The surface covered by the binder on this thioredoxin-dependent peroxiredoxin has two neighbouring parts. One is a loop running into the start of a helix. The other is a stretch of strands, with a connecting loop, that displays methionine, tyrosine, lysine and arginine side chains.

The target sequence is: MPVMTASSPRTDLQPGDRAPDFTLSASGGRTVSSAELKGKPYLLYFYPKADTPGCTTQACGLQEVLPKFEADGLTIIGVSPDPVAKIEKFATKYGLQFPLASDEDHAVAEAYGTWVEKSMYGRTYMGMERSSFLVDGQGIIRNVWRKVKPATHAALVAEAFRDLSSGA

The starting design, a 66-residue minibinder with three helices, is: HLSAREYWNLQKDLFERGAAGDKEARRRFRENFNRAMDVVRKSPEYGPAGAATLYVYGEQIEEASQ

Predicted starting complex, target first:
Amino acid sequence: MPVMTASSPRTDLQPGDRAPDFTLSASGGRTVSSAELKGKPYLLYFYPKADTPGCTTQACGLQEVLPKFEADGLTIIGVSPDPVAKIEKFATKYGLQFPLASDEDHAVAEAYGTWVEKSMYGRTYMGMERSSFLVDGQGIIRNVWRKVKPATHAALVAEAFRDLSSGA
Amino acid sequence: HLSAREYWNLQKDLFERGAAGDKEARRRFRENFNRAMDVVRKSPEYGPAGAATLYVYGEQIEEASQ
Repeated sequence: MPVMTASSPRTDLQPGDRAPDFTLSASGGRTVSSAELKGKPYLLYFYPKADTPGCTTQACGLQEVLPKFEADGLTIIGVSPDPVAKIEKFATKYGLQFPLASDEDHAVAEAYGTWVEKSMYGRTYMGMERSSFLVDGQGIIRNVWRKVKPATHAALVAEAFRDLSSGA
Repeated sequence: HLSAREYWNLQKDLFERGAAGDKEARRRFRENFNRAMDVVRKSPEYGPAGAATLYVYGEQIEEASQ
């Protein structure tokens, strides 16, 4: 039997891949980790900056449907490069009750391929790409959305999680 | 020449109006971006964090424009 020893670069994570591990400080004085989520599905999404219009739209959209997701067993975690203190202010300002985690050194974003080189108006820079990963209770990625639109994100997640829950 | 604070205030205002749908604000945001970036990123008050914010503003202007 062949032994598969190579892994794909993280910039190409696909459905079926094992979700990279993480441990991050988060809003509400929490620590969130992939280890604690074993056996449970979760959404891990990446957004560029707390308290900006696009990021706020995305977070508020998820907050609106959060009670239903939690009732159905889906944990939601947001990740940005902001310091925890700024994330706490963001969560308080908008009443965001799911954990928002801080990835200041962008190590988790790099593992998920969401810390990318971008180009804006003739300049290149590194930044967090708006991306979202639905992970099942076995730690396997079921959906990947890159460059996801803030306003449609919650509906995409709801549809995908419904399929995950019903298609068992 | 504008100061770092003047460019910051200009780009923030243009961003907020452009994100809300003002197409002329979007055009002016784009037009001023590189001059603002050159001054803001070197500023002791704003520095690299200010630069990162201006990039995110640009990204959200382009998101809103699609």

All structures and effects described here come from computer prediction, and none is measured. Each step mutates the binder and is compared with the baseline, the best design up to that point.

What does F29L/Q60R do to the strength of the complex? It is predicted to weaken it greatly. In the baseline, Phe29 on helix 2 rests against the target's Tyr121, while Gln60 on helix 3 hydrogen-bonds to the target's Thr52 and Gly54 backbone. The mutant cannot be placed reliably, so its contacts are unknown. A positive arginine may suit the start of a target helix poorly, but the two mutations cannot be separated.

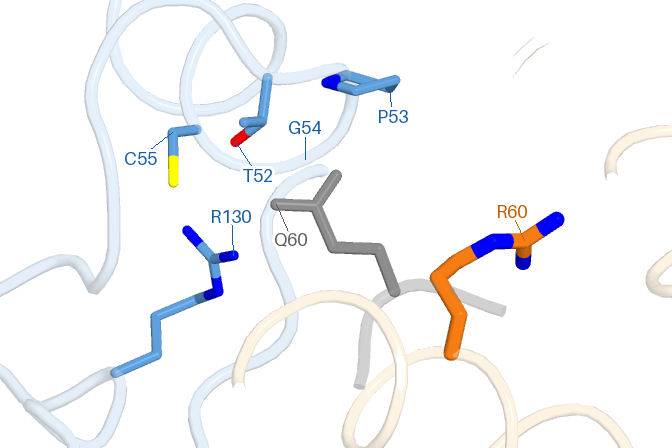
Q60R beside the target's Thr52, Pro53, Gly54, Cys55 and Arg130, with the old side chain grey, the new one orange and target residues blue. Throughout, dashed lines are the polar contacts of just the one model drawn; the text goes by what most predictions agree on, which may be fewer bonds.

Does E63W favour or disfavour binding to the target? It strongly disfavours predicted binding. Glu63, near the end of helix 3, forms a salt bridge with the target's Arg130 and lies against its Pro150. With tryptophan there, no dependable arrangement of the complex emerges. The large ring may be hard to accommodate at this edge.

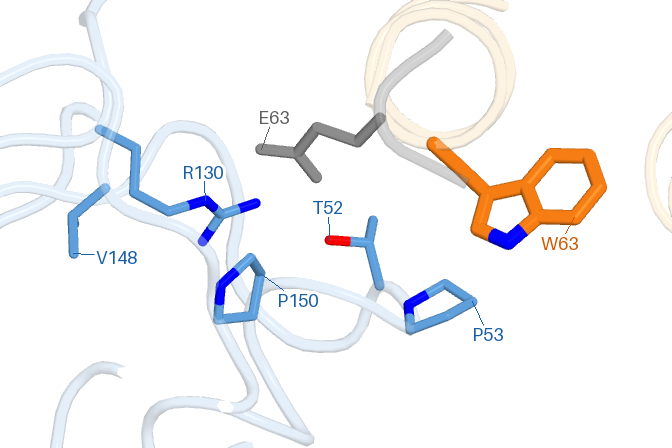
E63W, laid onto the earlier design's pose, near the target's Arg130, Val148 and Pro150.

What's the verdict on F15D/E62D? Unfavourable, with much weaker predicted binding. Phe15 on helix 1 covers the target's Pro53, and Glu62 on helix 3 both touches and hydrogen-bonds to the target's Tyr121. Again the binder finds no convincing position. Aspartate could hurt at either site, by putting charge against a nonpolar proline or by falling short of the tyrosine.

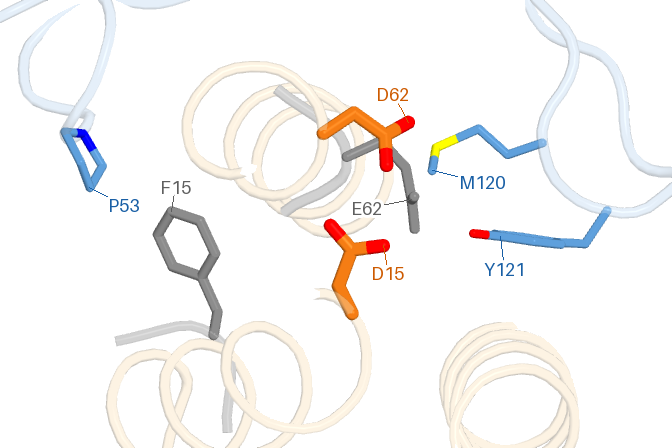
F15D/E62D with the target's Pro53, Met120 and Tyr121.

How does R30Q affect the strength of the complex? It weakens the modelled complex. Glutamine still leans on the target's Tyr121 from helix 2, as arginine does. However, the binder's Asn34 loses its hydrogen bond to that tyrosine's backbone, Glu62 stops resting on the tyrosine, and Glu59 leaves the target's Met120. The longer arginine may help seat this whole region.

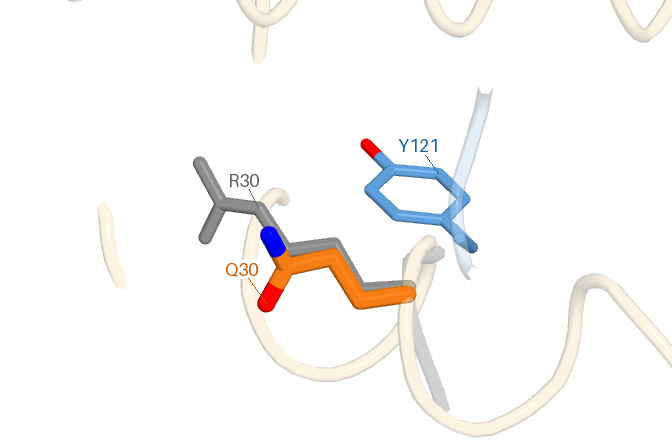
R30Q next to the target's Tyr121.

Is binding favoured or disfavoured by Q60K? The prediction strongly disfavours it. Glutamine's hydrogen bonds to the target's Thr52 and Gly54 give way to a complex too uncertain to read. Here the mutation is alone, so position 60 is responsible. Backbone NH groups at the start of a helix welcome hydrogen-bond acceptors, and lysine offers only a positively charged donor, which probably explains the mismatch.

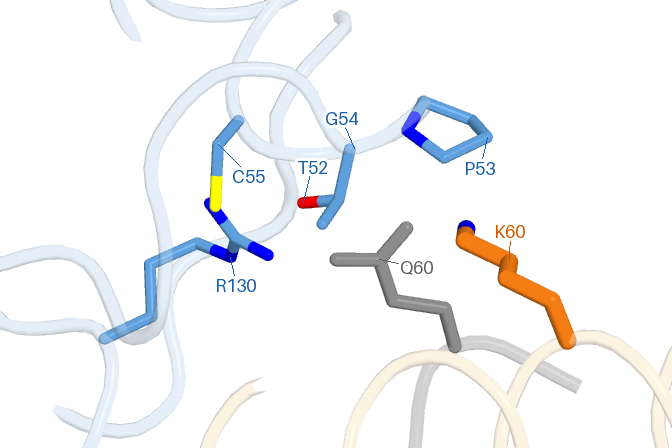
Q60K near the target's Thr52, Gly54, Cys55 and Arg130.

What's the verdict on G58A? Favourable: predicted binding improves greatly. Glycine, in the middle of helix 3, hardly reaches the target's Met120 and Tyr121, whereas alanine sits against both. The added methyl group probably fills a small nonpolar gap, and alanine also supports a helix better than glycine does. G58A joins the baseline.

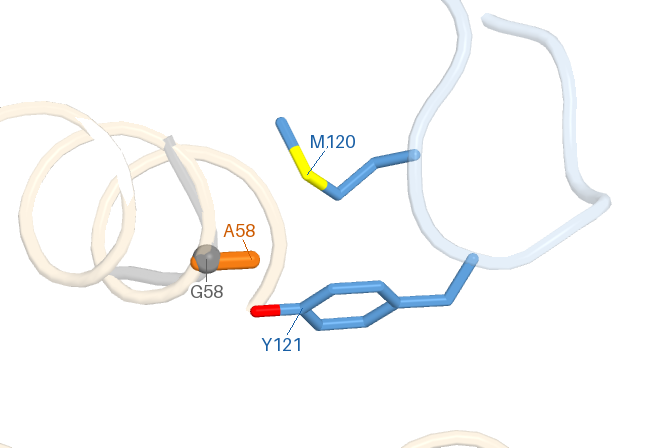
G58A beside the target's Met120 and Tyr121.

What does A19M/Q60E do to the strength of the complex? It strengthens it in the prediction. Glu60 keeps glutamine's hydrogen bonds to the target's Thr52 and Gly54 backbone and adds contact with Pro53. On helix 1, Met19 only grazes that proline, which alanine contacts more fully. The binder's Val56 also gains the target's Thr52, and Glu62 gains its Met120. A negative charge should suit the start of a helix, but neither mutation is tested alone. Both are carried forward.

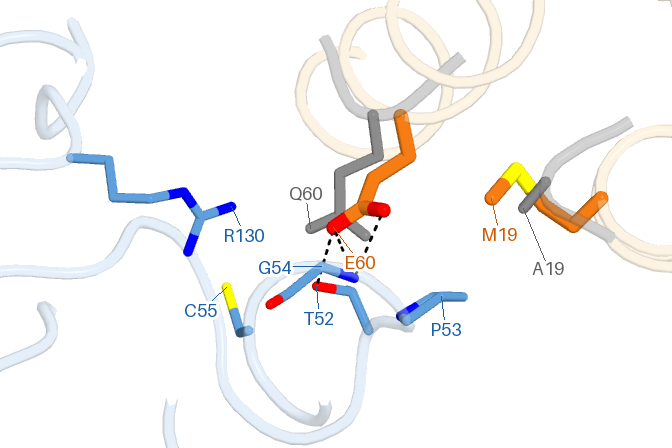
A19M/Q60E with the target's Thr52, Pro53, Gly54, Cys55 and Arg130.

Does E63A favour or disfavour binding? It does neither, as modelled. In this baseline Glu63 no longer pairs with the target's Arg130 and merely brushes Lys149 and Pro150, and alanine makes no lasting contact. The glutamate seems dispensable here, which suggests that the earlier tryptophan suffered from its bulk. The baseline keeps Glu63.

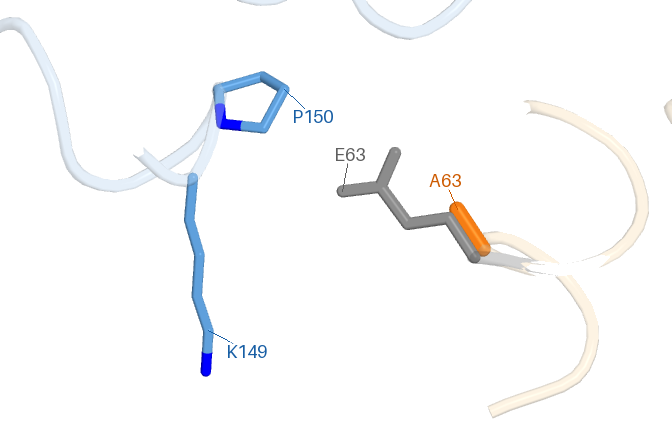
E63A near the target's Lys149 and Pro150.

What's the verdict on F15V? Favourable, with stronger predicted binding. Valine still covers the target's Pro53. The binder's Tyr57 now meets the target's Thr52 and Pro53, and the backbone of the binder's Ala49 hydrogen-bonds to the target's Lys49. In exchange, the binder's Phe29 and Asn34 loosen their hold on the target's Tyr121, and Glu60 comes off the proline. A smaller nonpolar side chain may let helix 3 settle differently against the loop. F15V enters the baseline.

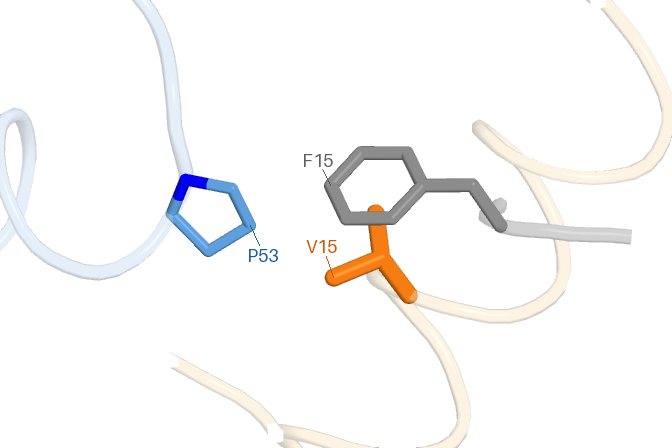
F15V beside the target's Pro53.

What happens to the strength of the complex with E59N? It is predicted to fall. From helix 3, Glu59 lies along the target's Lys118, Met120 and Tyr125, forming a salt bridge with the lysine and a hydrogen bond with the tyrosine. Asparagine keeps only the methionine contact. It apparently lacks the reach and charge to serve all three partners.

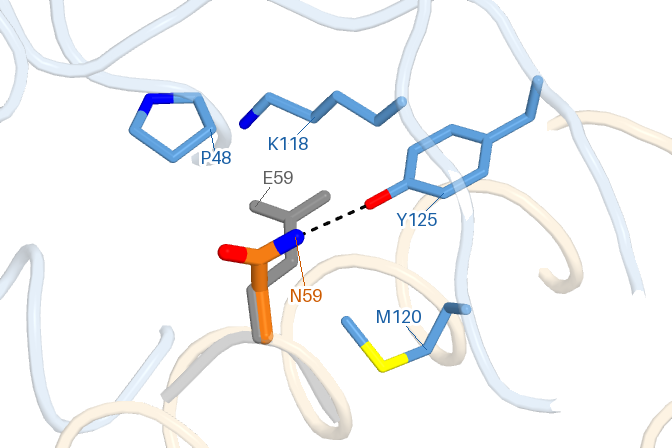
E59N with the target's Lys118, Met120 and Tyr125.

Does Y55W/E60L favour or disfavour binding? It is expected to disfavour it strongly. In the current baseline, Glu60 hydrogen-bonds to the target's Thr52 and the backbones of Gly54 and Cys55, and forms a salt bridge with Arg130. Leucine replaces all this with a contact to Pro53. On helix 3, Trp55 keeps tyrosine's contacts with the target's Arg123 and Tyr125 and adds Met120, while the binder's Val15, Ala49 and Val56 lose contacts. The missing polar network is the likelier cause, though tryptophan may contribute.

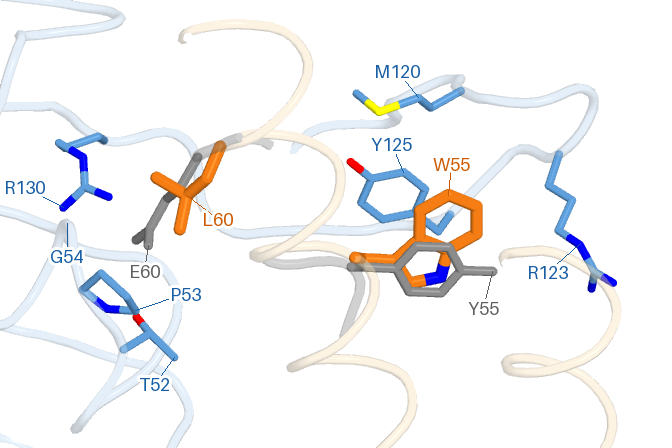
Y55W/E60L among the target's Thr52, Pro53, Gly54, Met120, Arg123, Tyr125 and Arg130.

What's the verdict on D38H/E60A? Unfavourable, with weaker modelled binding. Asp38 on helix 2 forms a salt bridge with the target's Arg123, which histidine scarcely reaches. Ala60 gives up glutamate's hydrogen bonds and salt bridge and only skims the target's Pro53. Two acidic anchors disappear together, so the share of each is unknown.

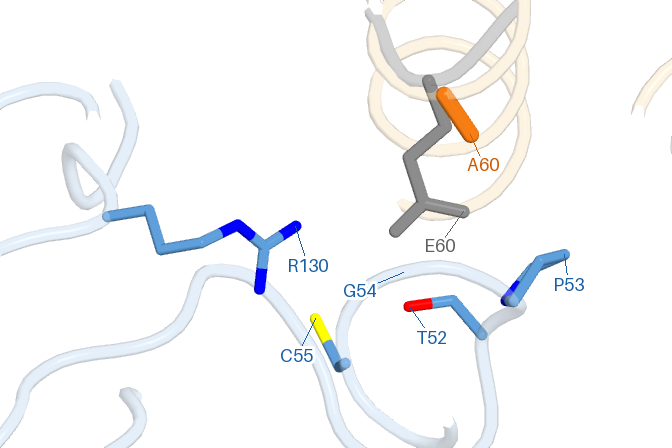
E60A near the target's Thr52, Pro53, Gly54, Cys55 and Arg130.

What does Y55F do to the strength of the complex? Nothing notable is predicted. Phenylalanine lies against the target's Arg123 and Tyr125 just as tyrosine does. The ring appears to supply the useful contact, with little help from the hydroxyl. Tyr55 stays in the baseline.

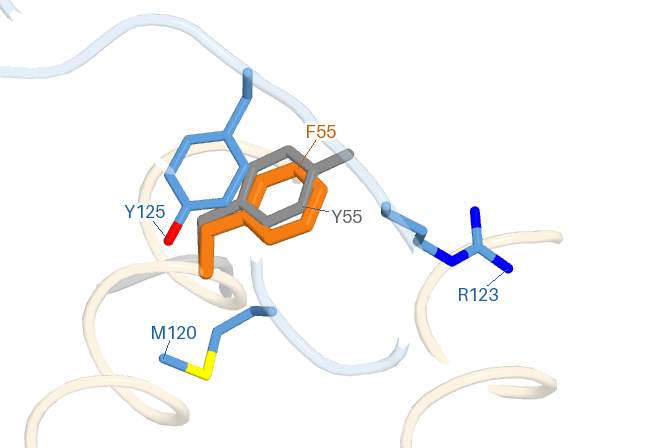
Y55F with the target's Met120, Arg123 and Tyr125.

Is F29K/N34E for or against binding? The prediction is strongly against. On helix 2, Lys29 makes fuller contact with the target's Tyr121 than phenylalanine now does, and Glu34 trades asparagine's side-chain and backbone hydrogen bonds to the target's Arg123 for a salt bridge. Yet the binder's Asp38 loses its own bridge to that arginine, and Val15 and Met19 both leave the target's Pro53. The new ion pair may simply displace an existing one while the binder shifts, and either mutation could be responsible.

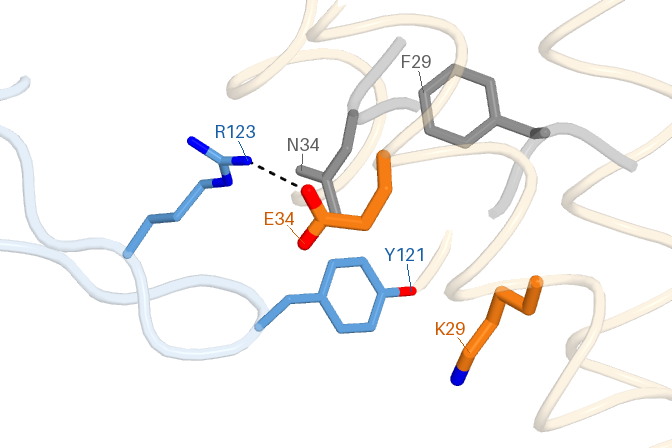
F29K/N34E beside the target's Tyr121 and Arg123.

What's the verdict on Y55E/E62I? Unfavourable: predicted binding weakens. Glu55 touches the target's Tyr125 but loses the ring's contact with Arg123, without gaining a salt bridge. Ile62 still rests on the target's Met120 and Tyr121 but cannot supply glutamate's hydrogen bond to the tyrosine. The binder's Glu59 also lies less closely against the target's Tyr125. Both mutations remove something plausibly useful.

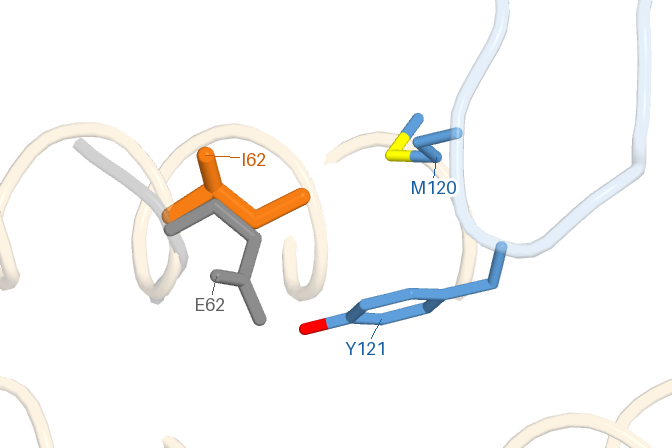
E62I next to the target's Met120 and Tyr121.

How does F29M/Y55G change the strength of the complex? It lowers the computed strength. Met29, like phenylalanine, is only just in touch with the target's Tyr121. Gly55 gains a backbone hydrogen bond to the target's Tyr125 but has no side chain to cover it or Arg123. The binder's Asn34 loses its bonds to that arginine, although Phe33 picks up contacts there. The missing ring and glycine's flexibility in a helix are plausible causes, though Y55G is not isolated.

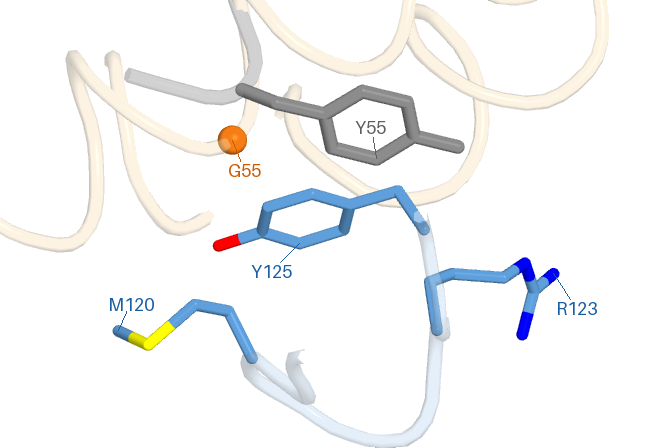
Y55G near the target's Met120, Arg123 and Tyr125.

Does M37Y/E59W favour or disfavour binding? It disfavours binding in the prediction. Tyr37 on helix 2 lies against the target's Arg123, as methionine does. Trp59 spreads over the target's Val116, Lys118, Met120, Gly127, Met128 and Glu129, but forfeits the salt bridge to Lys118 and the hydrogen bond to Tyr125. Asparagine loses those same bonds, which suggests that broader contact does not replace them, though M37Y may also play a part.

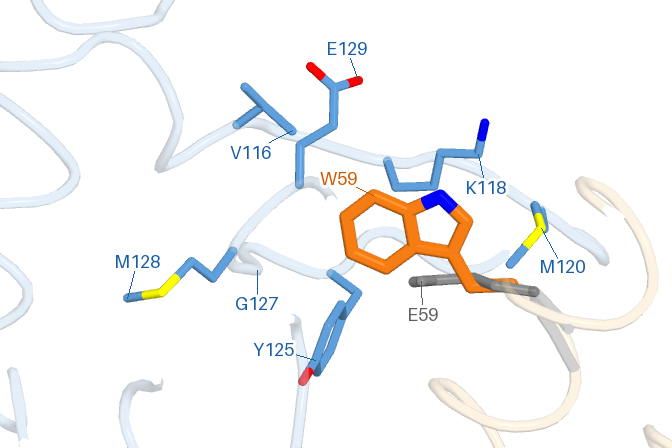
E59W among the target's Val116, Lys118, Met120, Tyr125, Gly127, Met128 and Glu129.

What's the verdict on E60F? Unfavourable, with far weaker predicted binding. Phenylalanine lies over the target's Thr52, Pro53 and Gly54, but makes none of glutamate's hydrogen bonds and cannot pair with Arg130. The binder's Val15 also leaves the proline. This single mutation supports what the leucine and alanine pairs suggest: the site seems to need a polar acceptor more than nonpolar cover.

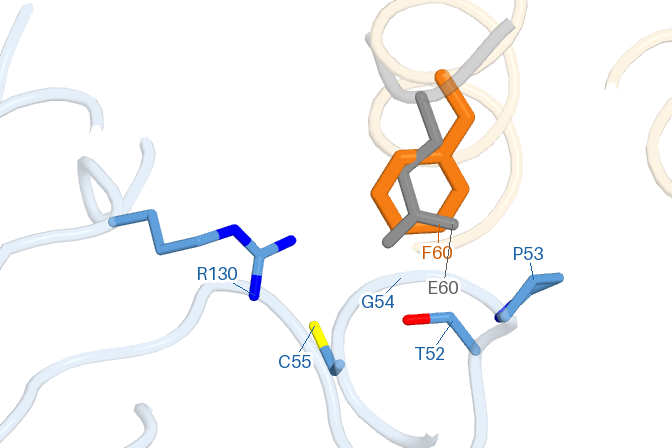
E60F with the target's Thr52, Pro53, Gly54, Cys55 and Arg130.

The best design overall carries F15V/A19M/G58A/Q60E. It is predicted to bind far better than the starting design, with a confidently modelled interface.

Its sequence is: HLSAREYWNLQKDLVERGMAGDKEARRRFRENFNRAMDVVRKSPEYGPAGAATLYVYAEEIEEASQ

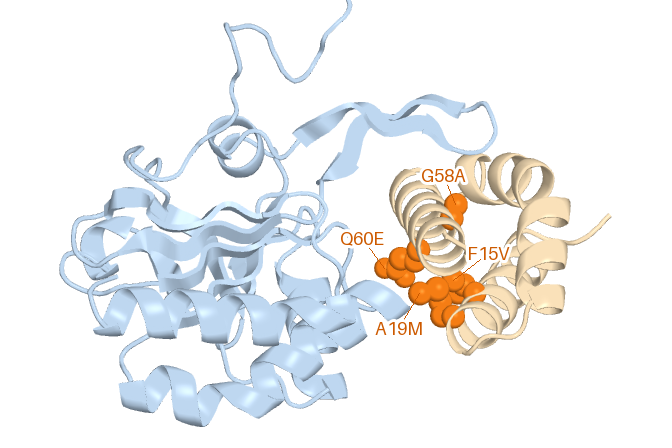
The whole final complex, with the target pale blue, the binder pale orange and side chains that differ from the start as orange spheres.

What, then, does this target want from a binder? The predictions favour an interface centred on helix 3. At binder position 60 they favour an acceptor, glutamate in the best design, facing the target's Thr52, Gly54, Cys55 and Arg130. Position 59 does best with glutamate reaching the target's Lys118 and Tyr125, and position 58 with alanine against its Met120 and Tyr121. Position 55 suits a tyrosine or phenylalanine ring over the target's Arg123 and Tyr125, and position 15 a compact nonpolar side chain on its Pro53.

Around that core, the predictions favour keeping the binder's Arg30 against the target's Tyr121. Paired mutations give less certain support for the binder's Glu62 at that tyrosine and for its Asn34 and Asp38 at the target's Arg123. They argue against positive or nonpolar side chains at 60, glycine at 58 and tryptophan at 63, and against giving up well-placed polar bonds merely to touch more of the target.